Nanobody design against a cyanobacterial pentapeptide repeat protein

A phenylalanine, set in a strand between a glycine and an isoleucine, marks this site on a pentapeptide repeat-containing protein from Cyanophyceae. The binder is a nanobody, numbered sequentially along its chain rather than by an antibody scheme. No design here has been made or assayed; all structures and outcomes are computed.

Target sequence: MDAEELLRRYAAGERDFARVDLRSKDLGGVDLSGADLSGARISFLELANLRGTNLRNARLADANLDGADLTGANLRGADLRDATLRGANLTDADLRGADLFETDLRRANLTYANLGGVNLEKVVFCDTIMPDGFIRNDHCLVENRLGRGRAYISK

Starting nanobody: QVQLVETGGGSVQAGDSLTLSCAASERGFNTGVSGWYRQVPGKEREPVAALLVRRGKTNYADSVEGRFTISRDNAKNTMYLRMSSLKPEDTAVYYCAALAIGKGYRREIYWGQGTQVTVSS

Predicted structure:
């Protein structure tokens, strides 16, 4: 299924897109709010509207979700390793059991998000609003604000 | 651009009270999260208090809970930190911060310049 067909079906009222494989498709800026994308594999969702989306167990490793609206999204068990969510809105999102290893959350808003049981040791934080409203600035690289940490510099 | 200016810092004795003010140049405290942070030289900035506007919740660092109160006055576009039972360990530069919507609908965190609080034993 390509991006045009997916959007056509969504516009026609379809919401069940569980386990779709769209790794090569650019879904930047699309409106998939309320869709079931559980177990889906997607790489490009920059600025997408994903409000209330079911992304349970979604395969989003290395995905670009910068600026996406994930308000109230279900991300339980999602694989977000090395994904970027810079400036993403994760207000009220459920992230229990998600894998956030080396995920970039700079400028992300996690107000009221559920991070129960999530390992945060390798997450990138700068101007990141945590579920309790406190702002974390662990990884603000003033001289180099580009890209994901090690990922933007190849050796 | 939103500008945040802290006032009310100074030198006090242990056990005293002090109230900090954070005035915003535009409506900076109505749209999201705001809070107070503090920094001792050579250490990282740490959270003190947060105000979550949408649900009206407040959260405090364990070290200040029960002694500090965050509040706001929307008519004055000002946020406050009331600090009571001050300890020498509260000595720091205090910063306010707020999530505000700038021109072009971008959400950004704005920080004040800081105000010094010194608590003598």
């Amino acid at each position: 299924m390509d991006a045009e067909e997916l959007l056509r079906r969504y516009a026609a009222g379809e919401r069940d897109f569980a386990r779709v494989d769209l790794r090569s498709k650019d879904l930047g800026g699309v409106d998939l709010s309320g869709a079931d994308l559980s177990g889906a594999r997607i790489s490009f969702l920059e600025l997408a509207n994903l409000r209330g989306t079911n992304l349970r167990n979604a395969r989003l490793a290395d995905a670009n979700l910068d600026g996406a609206d994930l308000t109230g999204a279900n991300l339980r068990g999602a694989d977000l390793r090395d994904a970027t969510l810079r400036g993403a809105n994760l207000t009220d999102a459920d992230l229990r059991g998600a894998d956030l290893f080396e995920t970039d959350l700079r400028r992300a808003n996690l107000t009221y998000a559920n991070l129960g049981g999530v390992n945060l040791e390798k997450v990138v934080f700068c101007d990141t609003i945590m579920p309790d409203g406190f702002i974390r600035n662990d990884h603000c690289l003033v001289e180099n604000r580009l890209g994901r940490g090690r990922a933007y510099i190849s050796k | 651009q939103v500008q945040l200016v802290e006032t009310g810092g100074g030198s006090v004795q242990a056990g005293d009270s002090l109230t900090l003010s954070c005035a915003a140049s535009e409506r900076g405290f109505n749209t999201g999260v705001s809070g107070w942070y503090r920094q001792v030289p050579g250490k990282e900035r740490e959270p003190v208090a947060a105000l979550l506007v949408r649900r009206g919740k407040t959260n405090y660092a364990d070290s200040v809970e029960g002694r500090f109160t965050i509040s706001r006055d929307n008519a004055k576009n000002t946020m406050y930190l009331r600090m009571s039972s001050l300890k020498p360990e509260d000595t720091a530069v205090y910063y306010c911060a707020a999530l505000a919507i700038g021109k072009g609908y971008r959400r950004e965190i704005y920080w004040g310049q800081g105000t010094q609080v010194t608590v003598s034993s």

Variant 1. The short version for V33M/L99F: likely far worse binding. In the starting design, V33 in CDR1 rests against target I129 and G133, and L99 in CDR3 also meets I129. Both replacements are larger, and the model cannot place the variant reliably. Crowding around I129 is a plausible cause, though either mutation could be responsible.

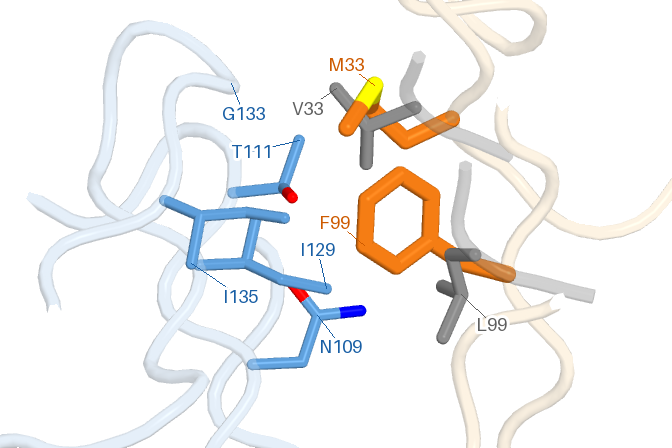
V33M/L99F near target I129 and G133, with old side chains in gray, new ones in orange and target residues in blue. The close-ups each come from a single predicted structure, whose polar contacts are dashed; the text counts only contacts that most of the models share.

Variant 2. Per the model, A50M/A97L probably lowers affinity sharply. A50 in CDR2 lies against target G133 and F134, while A97 in CDR3 just grazes target I135. No dependable complex emerges, which suggests that at least one of these alanines occupies a space too tight for a larger side chain.

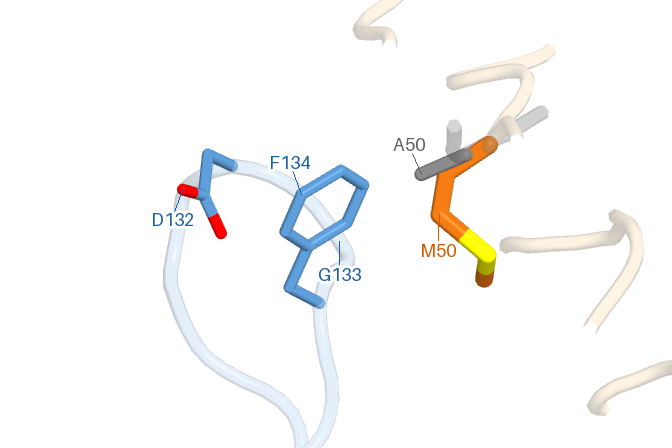
A50M beside target D132, G133 and F134.

Variant 3. L52E/K57R, both in the binder's CDR2, is predicted to weaken binding greatly. L52 nestles among target T111, Y112, D132 and G133, whereas K57 only brushes Y112. The variant's placement is uncertain, but a glutamate at 52 would bury a negative charge beside D132, making it the likelier culprit.

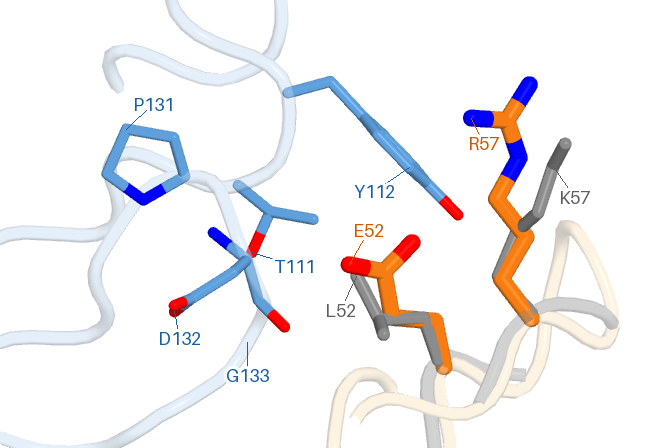
L52E/K57R laid onto the earlier pose, near target T111, Y112 and D132.

Variant 4. Versus the best design so far, L52P/R55Y is probably a much weaker binder. It removes the leucine along with CDR2's R55, which forms a salt bridge to target D92 and leans on target Y112. Proline may also distort the backbone. Without a trustworthy pose, these possible costs cannot be separated.

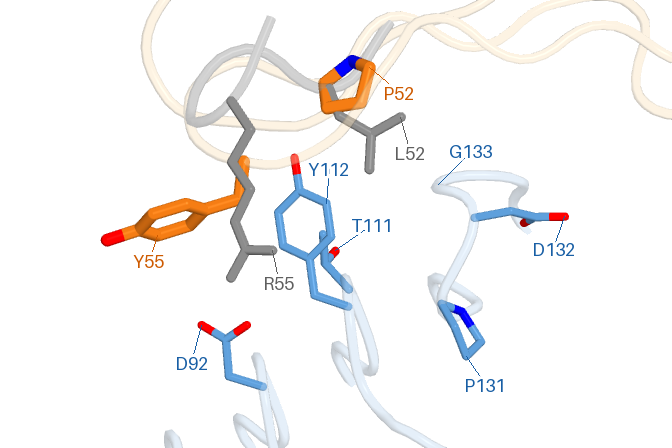
L52P/R55Y laid onto the earlier pose, near target D92, Y112 and G133.

Variant 5. For R54Y, the short version is likely no real change in binding. R54 in CDR2 also makes a salt bridge to target D92. Tyrosine replaces this with a hydrogen bond and lays its ring against target T91 and Y112, apparently an even trade. The mutation is not kept.

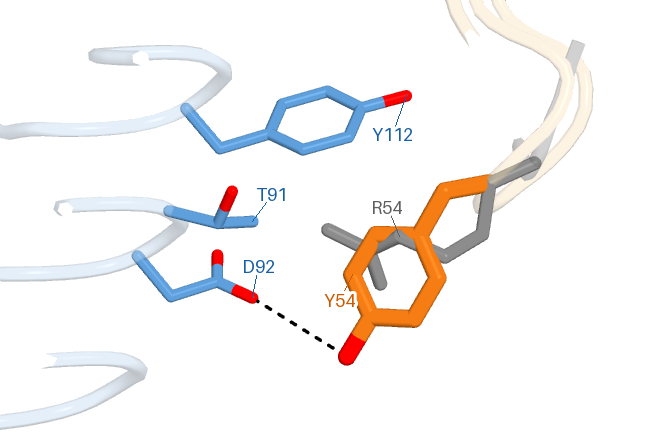
R54Y with target T91, D92 and Y112.

Variant 6. According to the model, R54F/K57Y probably costs a great deal of affinity, and no reliable pose is found. Phenylalanine can make neither a salt bridge nor a hydrogen bond to target D92, while tyrosine at 57 adds a ring near target Y112. Either change could be at fault.

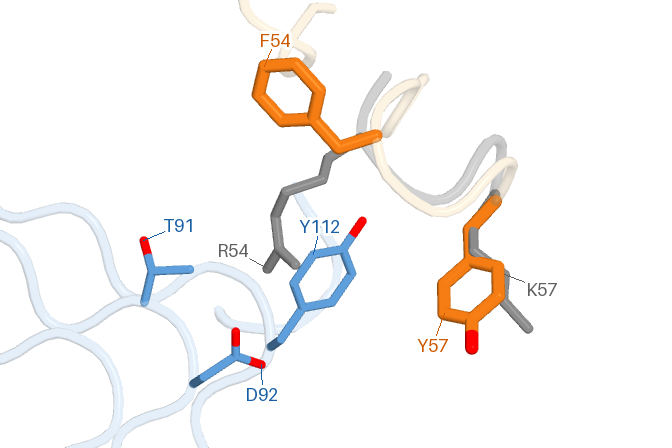
R54F/K57Y near target T91, D92 and Y112.

Variant 7. G28L/R54E in the binder is expected to strengthen binding. Position 28 in CDR1 makes no lasting contact before or after, and E54 gives up the salt bridge to target D92, only skimming Y112. The contacts do not explain the gain, but that bridge is evidently dispensable, so its loss alone is unlikely to explain variant 6. Both mutations are carried forward.

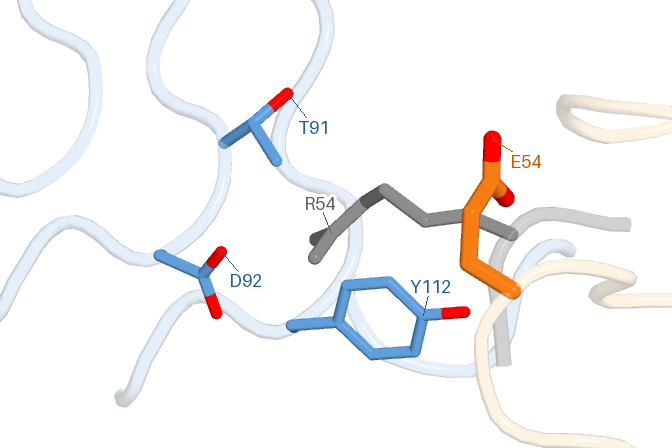
R54E beside target T91, D92 and Y112.

Variant 8. Against the best design so far, L99V/R107M is probably the stronger binder. V99 keeps the contact with target I129. The binder's R107 in CDR3, by now only brushing target N89 and N109, becomes a methionine that lies against target R107, N109 and I129. Replacing a positive charge near the target's arginine with a flexible nonpolar chain may help, though neither mutation is tried alone. Elsewhere, binder Y37 gains target F134, binder I109 leaves target I129, and binder W111 loses its hydrogen bond to target D127. The pair is kept.

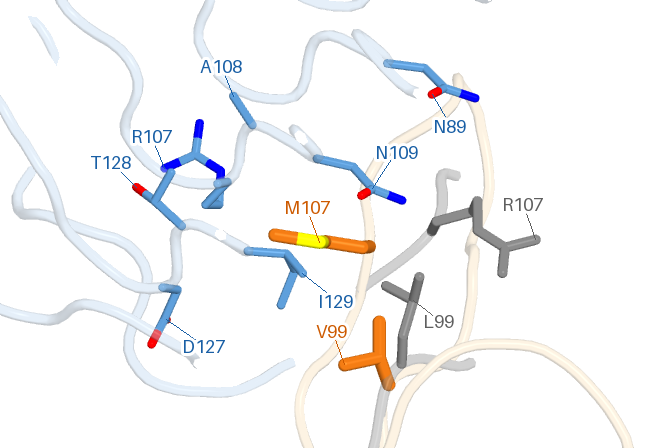
L99V/R107M with target R107, N109 and I129.

Variant 9. In short, G104M likely leaves binding about the same. This CDR3 position has no persistent target contact as either residue, so the added side chain seems to have nothing to work on. Binder V33 picks up target T111 and binder I109 regains I129, without evident benefit. G104 stays.

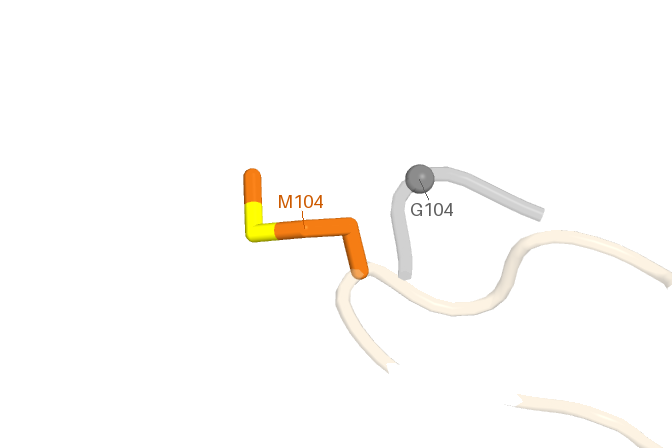
G104M, with the old binder laid onto the new pose and no target residue close enough to draw.

Variant 10. The model suggests that R55L/N59K reduces affinity steeply. L55 still touches target Y112 but cannot pair with D92. In CDR2, K59 trades asparagine's hydrogen bond to the target D132 backbone for a salt bridge to that residue and contact with F134. Binder Y37 loses F134, while binder E44 reaches target D138. The new contacts apparently fail to repay the lost ones.

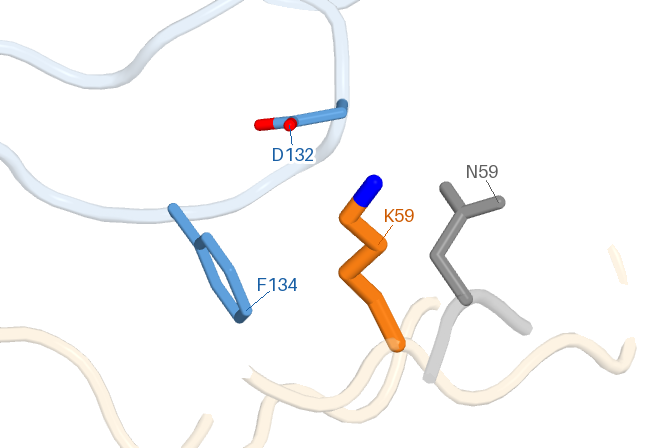
N59K with target D132 and F134.

Variant 11. R106I in the binder is predicted to leave binding essentially as is. R106 in CDR3 sits near the like charge of target R107, and isoleucine removes that pairing without making a steady contact. Any repulsion there appears minor, and the mutation is dropped.

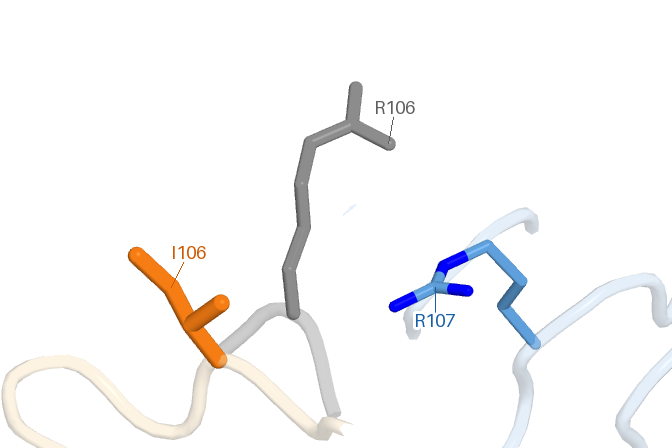
R106I near target R107.

Variant 12. Next to the best design so far, R106K is probably an equally good binder. Lysine keeps the positive charge but has no steady contact with target R107 or its neighbors. Charge at this position seems to matter little, and R106 remains.

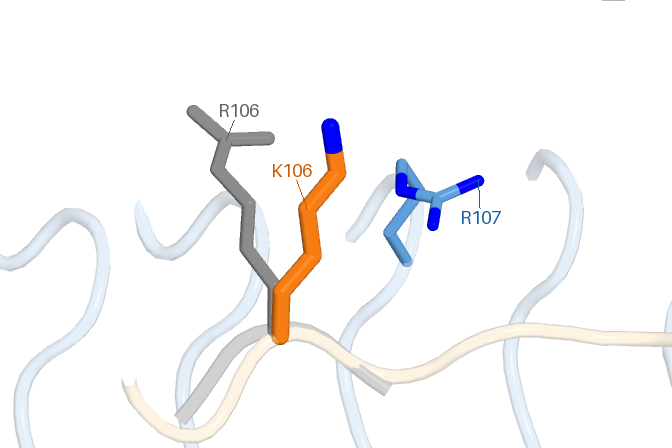
R106K near target R107.

Variant 13. The short version for L52V/R55Y: likely much worse binding. Where leucine presses on target Y112, D132 and G133, the shorter valine only grazes T111, Y112 and G133. Y55 keeps contact with Y112 but offers D92 a hydrogen bond in place of a salt bridge. Looser packing and the lost charge may both contribute, despite a new contact between binder K57 and target Y112.

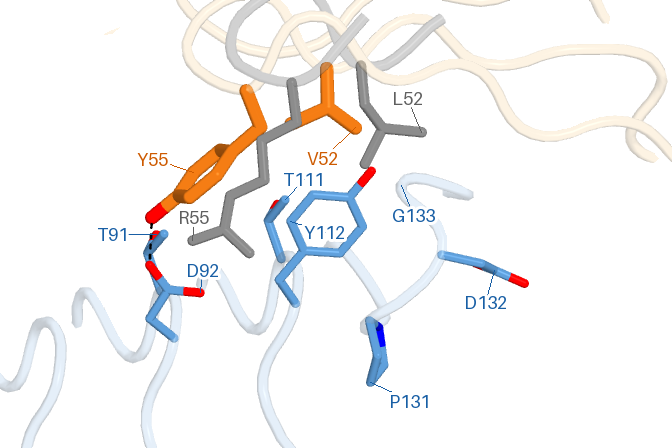
L52V/R55Y with target D92, T111, Y112 and G133.

Variant 14. Per the model, G32L probably boosts affinity. The CDR1 glycine makes no steady contact, and leucine only lightly touches target N109. However, binder L52 regains target T111 and binder I109 regains target I129. The benefit may be indirect, perhaps from a stiffer CDR1, since recovering I129 brings no gain in variant 9. G32L is kept.

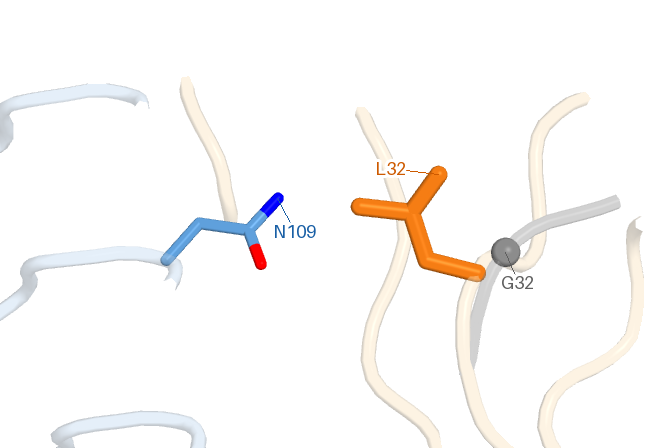
G32L beside target N109.

Variant 15. K57T/I109T in the binder is expected to leave binding roughly unchanged. T57 hydrogen-bonds to target Y112 and rests against it, where lysine has no steady contact. In CDR3, T109 keeps target D127 but loses isoleucine's contacts with I129 and I135. Binder L32, V33 and M107 gain contacts, while V33 loses target G133, R55 its backbone hydrogen bond to target Y112, and W111 its contact with target I135. Gains and losses may cancel, and neither mutation is kept.

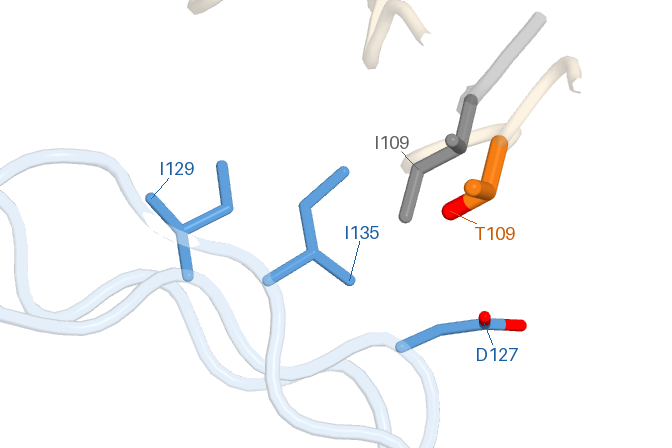
I109T with target D127, I129 and I135.

The best design overall is variant 14, carrying G28L/G32L/R54E/L99V/R107M. It is predicted to bind far better than the starting nanobody, with a confidently modelled interface.

Final nanobody: QVQLVETGGGSVQAGDSLTLSCAASERLFNTLVSGWYRQVPGKEREPVAALLVERGKTNYADSVEGRFTISRDNAKNTMYLRMSSLKPEDTAVYYCAAVAIGKGYRMEIYWGQGTQVTVSS

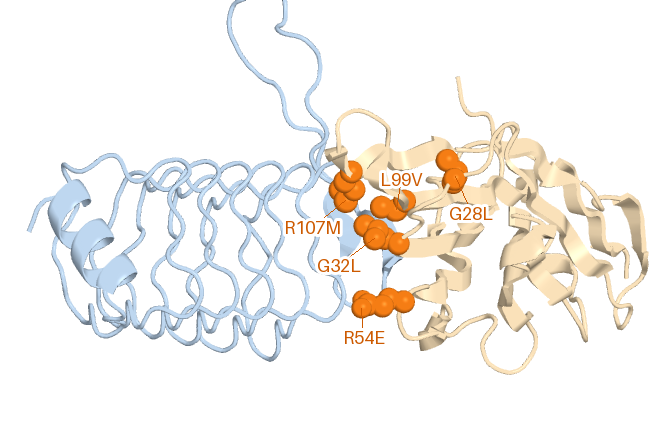
The final complex, with the target in pale blue, the binder in pale orange and side chains that differ from the start as orange spheres.

The predictions favor close nonpolar cover over target I129, G133, F134 and I135. The binder supplies compact side chains at V33, A50 and V99, longer ones at M107 and I109, and framework rings at Y37, P47 and W111, with Y37 also hydrogen-bonding to the I135 backbone. Along the neighboring target loops, they favor leucine at binder 52 against T111 and Y112, arginine at 55 paired with D92, and asparagine at 59 bonded to the D132 backbone. Leucine is preferred to glycine at binder 32, while 54 need not be positive and 104 and 106 tolerate the changes tried. They argue against enlarging binder 33 and 99 or 50 and 97, and against replacing L52 or R55, although each of these cautions rests on paired mutations.